Client: The target is ribosome-binding factor A from Bacillota: MADKKGRINSIITRNLCDIIMKEMQDPIVKLSSINEVKVNRDHSFAHVYVAHLQTEKTEELVNFLNKNKGFIRSRLAKSVDLYKIPDLIFVADTLYDQGAKIDNIINSWKK

The starting minibinder is: SWKANQANFLNALHEMYRKKTEKAVKKMLADGKELGIEKEGAAKAAELEAAFQEFTETYEPHMTRLLAMPN

Predicted starting complex, target first:
Amino acid sequence: MADKKGRINSIITRNLCDIIMKEMQDPIVKLSSINEVKVNRDHSFAHVYVAHLQTEKTEELVNFLNKNKGFIRSRLAKSVDLYKIPDLIFVADTLYDQGAKIDNIINSWKK
Amino acid sequence: SWKANQANFLNALHEMYRKKTEKAVKKMLADGKELGIEKEGAAKAAELEAAFQEFTETYEPHMTRLLAMPN
């Protein structure tokens, strides 16, 4: 049996990428990526993991997307044929934390 | 396309940290020899390489998942 959750996650990812890249004009989204979407069991919400290429701006990106999540969800609802459209929760991707760990290790070596 | 943009982003981010790691490992090992703290330099370099390996292990599934998507 195909993984329904993975299929829904892919549908949401593709459509969110289009909405953010084509319909939002703020420069913060230009160097951003959606790395993973995880919809919860009852489809009431989805965690959307994002990162910015300039890793120090990832928190700004997350804040911007969450501020606009109602608009983004509204556009998502019009662009996909899903019986339930989750509320969106944008969070910093694991790559953001892991990149910060790399930077901290480098900075700890001040010789 | 959206897929190409996302793939370019992931690759650029991974390449940036690969280069940062490579440069810093070389400096840690060189500083260790020069300052007589070779064990400290090697330990820090190993810690950094492990952290980059974790980054790579997160990056690879993201890229694989992205490339499997249509368009």

Consultant: Every structure and binding outcome here is computed rather than measured.

Client: The first trial puts glutamine in place of the binder's Pro70, a loop residue with no lasting hold on the target. What happens?

Consultant: The mutation is predicted to be neutral. Gln70 only grazes the target's Arg14, probably too lightly to matter. The starting design remains the running best.

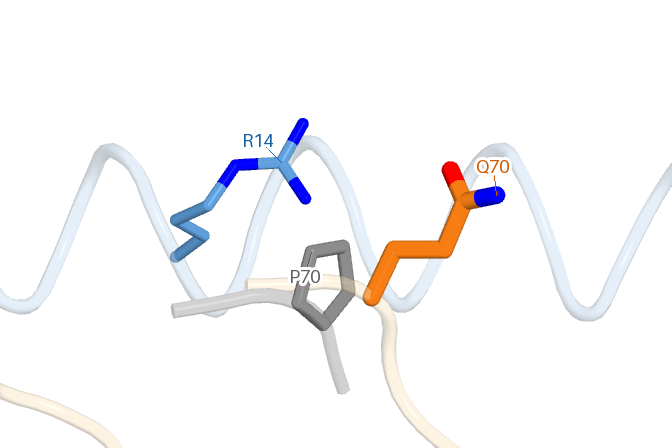
Glutamine in place of Pro70 near Arg14, with the old side chain gray, the new one orange and target residues blue. Here and below, any dashes link polar atoms that lie close in one sampled model; the text goes by what most predictions agree on, which may be fewer bonds.

Client: What about lysine in place of Leu35, which rests against the target's Lys111 from the binder's first helix?

Consultant: Predicted binding is about the same. That contact disappears, as does one between binder Glu40 and target Trp109, so both look dispensable.

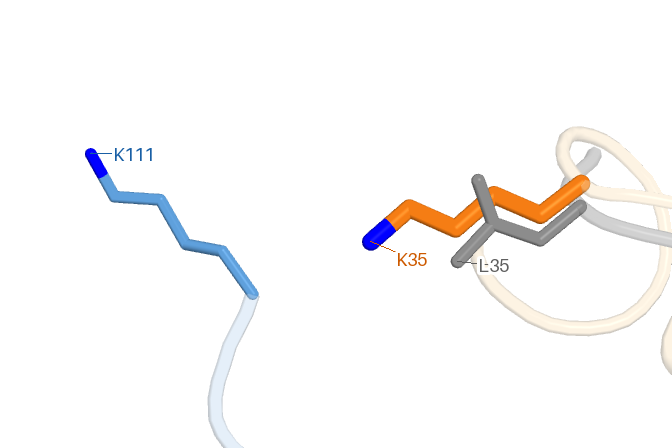
Lysine in place of Leu35, with the target's Lys111.

Client: Binder Lys27, in the same helix, brushes the target's Trp109 and Lys111. How does methionine fare there?

Consultant: It is predicted to be tolerated, without gain. Met27 lies against target Lys110, while binder Leu35 and Glu40 lose their contacts, perhaps an even trade.

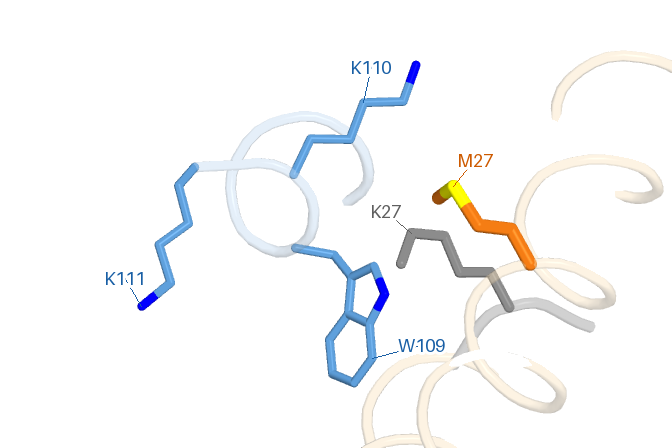
Methionine in place of Lys27, with the target's Trp109, Lys110 and Lys111.

Client: In the second helix, Lys44 leans on the target's Ile105 and Trp109 and hydrogen-bonds to its Ser108. And with serine in its place?

Consultant: Binding is predicted to hold steady. The short serine keeps only the Trp109 contact, suggesting that lysine's reach and hydrogen bond add little.

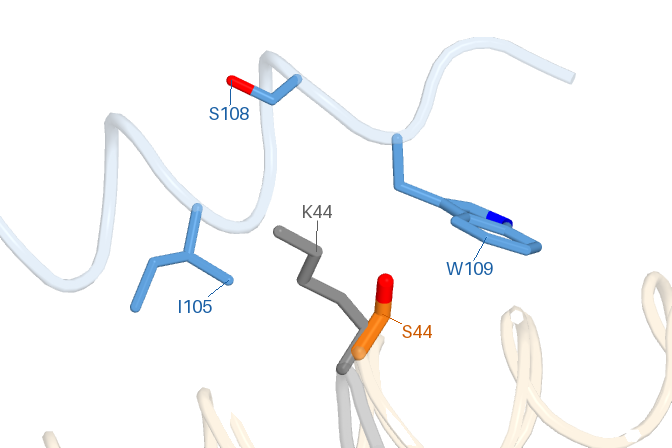
Serine in place of Lys44, with the target's Ile105, Ser108 and Trp109.

Client: Next is methionine in place of Leu48, which nestles against the target's Ile102, Ile105 and Ile106.

Consultant: That is predicted to be neutral. Met48 gives up Ile102 but still meets Ile105 and Ile106. Either greasy side chain apparently suits this hydrophobic face of the target's helix.

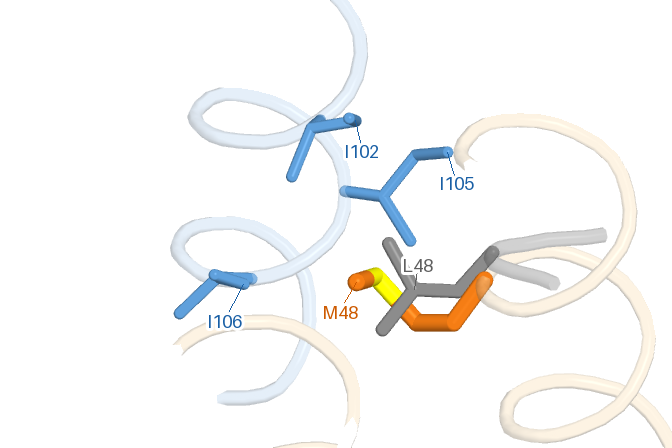
Methionine in place of Leu48, with the target's Ile102, Ile105 and Ile106.

Client: Binder Tyr17 hydrogen-bonds to the target's Thr55 and Asp103 and sits against its Thr55, Gly99 and Ile102. What does glutamine do there?

Consultant: It leaves predicted binding essentially unchanged. Gln17 loses the hydrogen bonds and merely skims Thr55, Gly99 and Ile102. The contacts don't explain why this costs so little.

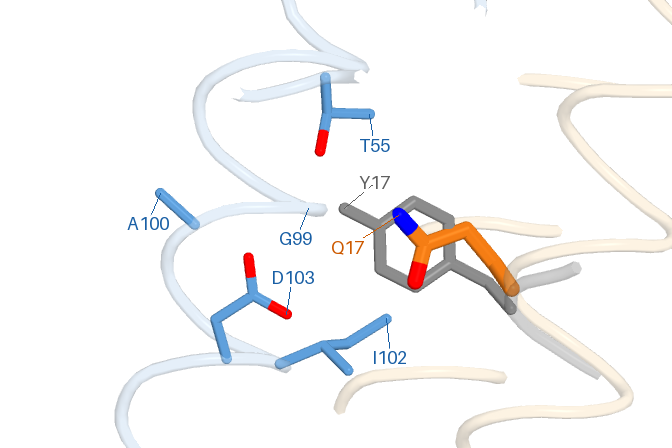
Glutamine in place of Tyr17, with the target's Thr55, Gly99, Ile102 and Asp103 among those shown.

Client: And glutamate in place of Lys39, a second-helix residue that makes no consistent contact with the target?

Consultant: The charge reversal is predicted to be neutral. Glu39 also stays clear of the target, which is probably why either charge serves.

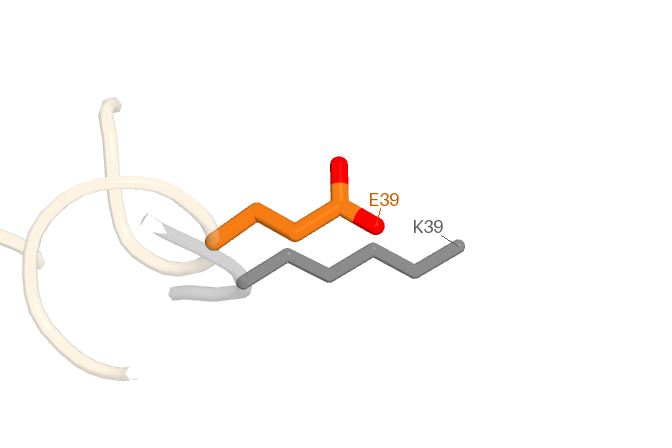
Glutamate in place of Lys39, with no target residue close enough to draw.

Client: Back at Lys27, with its light touch on the target's Trp109 and Lys111, what about glutamine?

Consultant: The design is predicted to bind about as tightly. Gln27 just reaches Trp109, and binder Leu35 and Glu40 again lose their contacts. With lysine, methionine and glutamine faring alike, the position seems permissive.

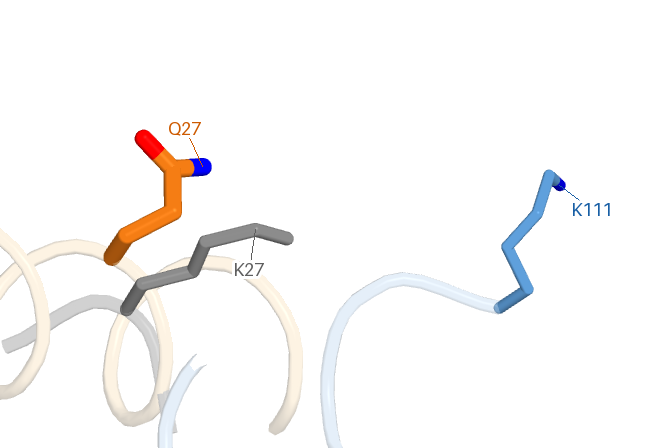
Glutamine in place of Lys27, with the target's Lys111.

Client: Binder Met28 presses on the target's Trp109. What comes of serine in its place?

Consultant: It is predicted to be tolerated. Ser28 hardly reaches the tryptophan, binder Lys44 loses target Ile105, and binder Leu48 loses target Ile102 and Ile106. Other binder residues around Trp109 may be enough to hold this end.

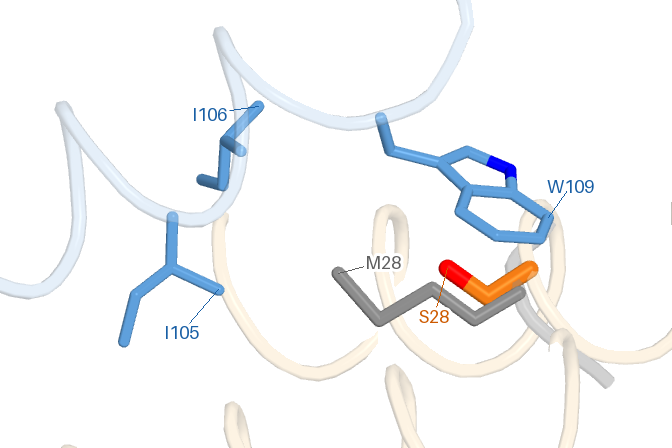
Serine in place of Met28, with the target's Ile105, Ile106 and Trp109.

Client: How about tyrosine in place of Leu13, which fits against the target's Leu53 and Leu95?

Consultant: Predicted binding stays level. Tyr13 keeps both leucines and hydrogen-bonds to target Thr55, but binder Tyr17 stops resting on that threonine and Glu40 leaves target Trp109. Gains and losses may cancel.

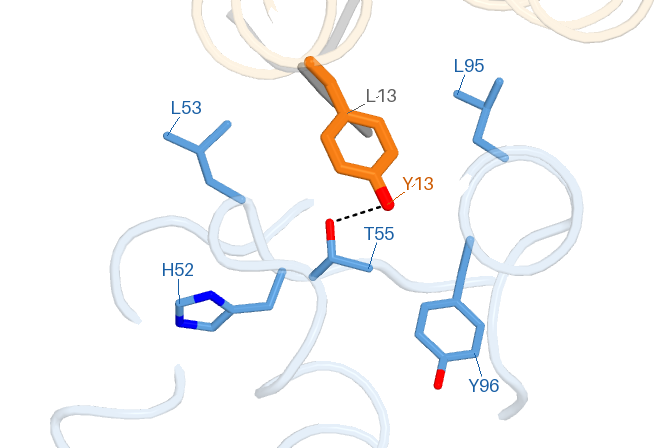
Tyrosine in place of Leu13, with the target's Leu53, Thr55 and Leu95 among those shown.

Client: Tyr17 has those hydrogen bonds to the target's Thr55 and Asp103, as well as its ring contacts. What if phenylalanine replaces it?

Consultant: This too is predicted to be neutral. The ring still covers target Thr55, Gly99 and Ile102, but the hydrogen bonds go with the hydroxyl. Taken with the glutamine trial, this suggests they are optional.

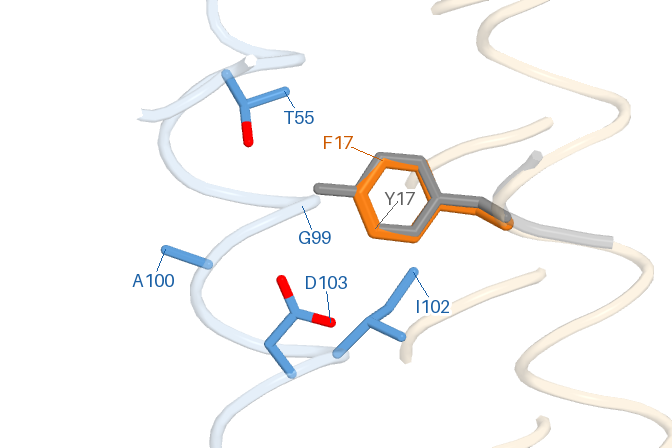
Phenylalanine in place of Tyr17, with the target's Thr55, Gly99, Ile102 and Asp103 among those shown.

Client: What of histidine in place of Tyr59, which glances off the target's Leu95 from the second helix?

Consultant: No real change in binding is predicted. His59 is just as marginal. Binder Gln6 loses target Ser33, Glu54 its backbone hydrogen bond to target Gln98, and His62 its contact with target Asn35, apparently at little cost.

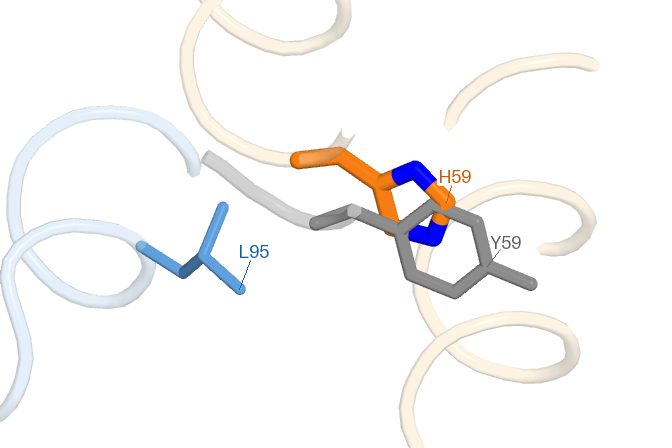
Histidine in place of Tyr59, with the target's Leu95.

Client: Gly32, in the first helix, is in faint contact with the target's Trp109. How does valine do in its place?

Consultant: It is predicted to impair binding and is dropped. Val32 has no lasting target contact, and binder Leu35 and Glu40 lose theirs. Neutral trials share those losses, so they don't explain this. Possibly the branched side chain crowds the binder's nearby turn.

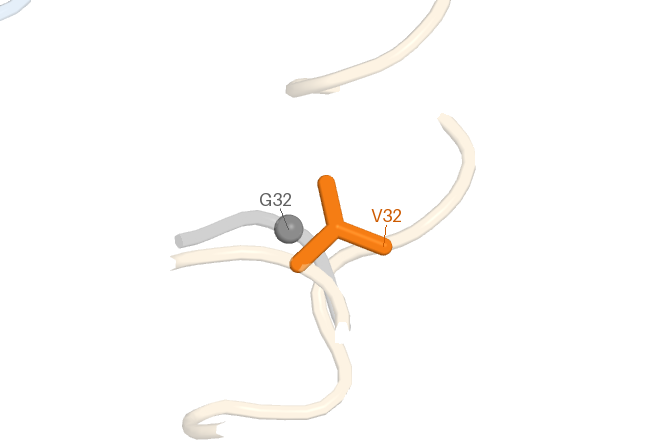
Valine in place of Gly32, with no target residue close enough to draw.

Client: And glutamine in place of Met16, which only skirts the target's Leu53?

Consultant: That design is predicted to bind more tightly and becomes the running best. Gln16 hydrogen-bonds to the backbone of target Leu53, although binder Glu40 leaves target Trp109. The amide likely satisfies a polar backbone group that methionine serves poorly.

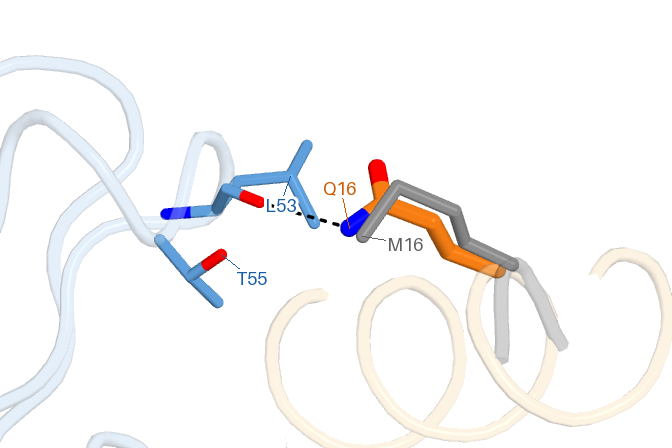
Glutamine in place of Met16, with the target's Leu53 and Thr55.

Client: With Gln16 kept, the next trial puts glutamate in place of Pro61, a second-helix residue that doesn't engage the target.

Consultant: It is predicted to improve binding greatly, giving a new running best. Glu61 doesn't engage the target either, but binder Ala12 and Gln16 now settle against target Leu53, and Leu13 against target Leu95. Binder Gln6 loses target Ser33, and Tyr17 its hydrogen bond to target Thr55. Proline lacks the backbone hydrogen a helix needs, so replacing it may steady the helix and seat the binder better.

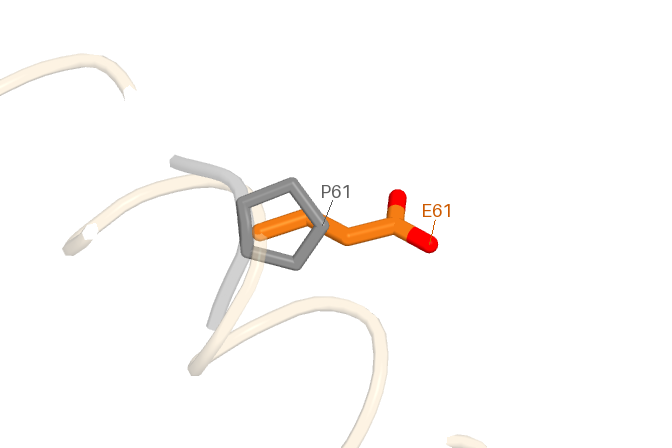
Glutamate in place of Pro61, with no target residue close enough to draw.

Client: On that design, what about asparagine in place of Lys20, which forms a salt bridge with the target's Asp103 and lies along its Ile106?

Consultant: The mutation is predicted to be neutral, so Lys20 stays. Asn20 loses the bridge and scarcely meets Ile106, while binder Tyr17 regains its hydrogen bond to target Thr55, which may compensate.

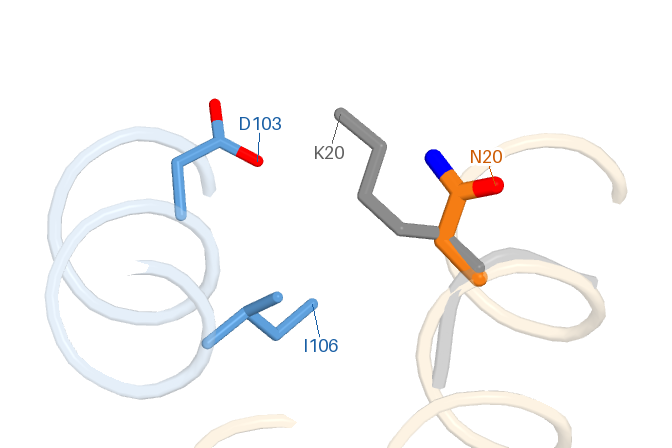
Asparagine in place of Lys20, with the target's Asp103 and Ile106.

Client: Leu35 still rests on the target's Lys111. How does lysine in its place fare alongside Gln16 and Glu61?

Consultant: Again it is predicted to be tolerated, with no advantage, and is not kept. Lys35 makes no stable target contact, reinforcing the impression that this edge contributes little.

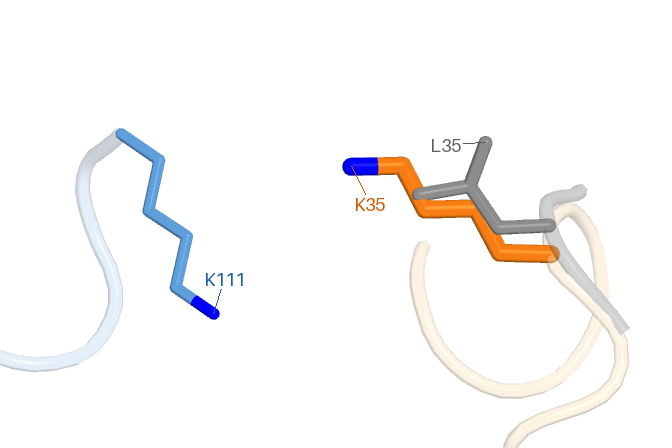
Lysine in place of Leu35 on the running best, with the target's Lys111.

Client: Which design is best overall?

Consultant: The one carrying Gln16 and Glu61, predicted to bind far more tightly than the start, with a confidently modelled interface: SWKANQANFLNALHEQYRKKTEKAVKKMLADGKELGIEKEGAAKAAELEAAFQEFTETYEEHMTRLLAMPN

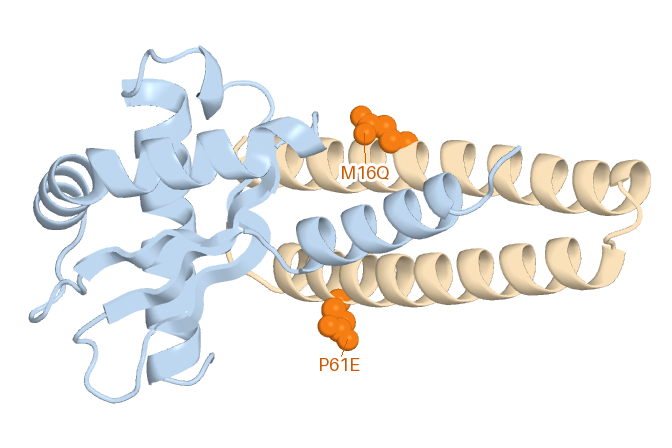
The final complex, with the target pale blue, the binder pale orange and the side chains that differ from the start as orange spheres.

Client: So what does this target want from a binder?

Consultant: The predictions favor two helices covering its hydrophobic surface. Binder Phe9, Ala12 and Leu13 gather around target Leu53, while Leu48, Phe52 and Phe55 line the stretch from target Leu95 to Ile106. Polar contacts flank them: binder Gln6 with the backbone of target Ile34, His62 with target Asp93, and Arg65 with target Glu36. Of these binder positions only 13 and 48 are varied, and both accept another large, mostly nonpolar side chain, so the others' roles are inferred from the model.

The predicted gains favor a hydrogen-bonding side chain at binder position 16, reaching the backbone of target Leu53, and a helix-friendly residue such as glutamate at 61. Binder positions 17, 20, 27, 28, 35 and 44 tolerate losing contacts, at least one mutation at a time. The things to avoid are proline at 61 and valine, perhaps any bulky residue, at 32.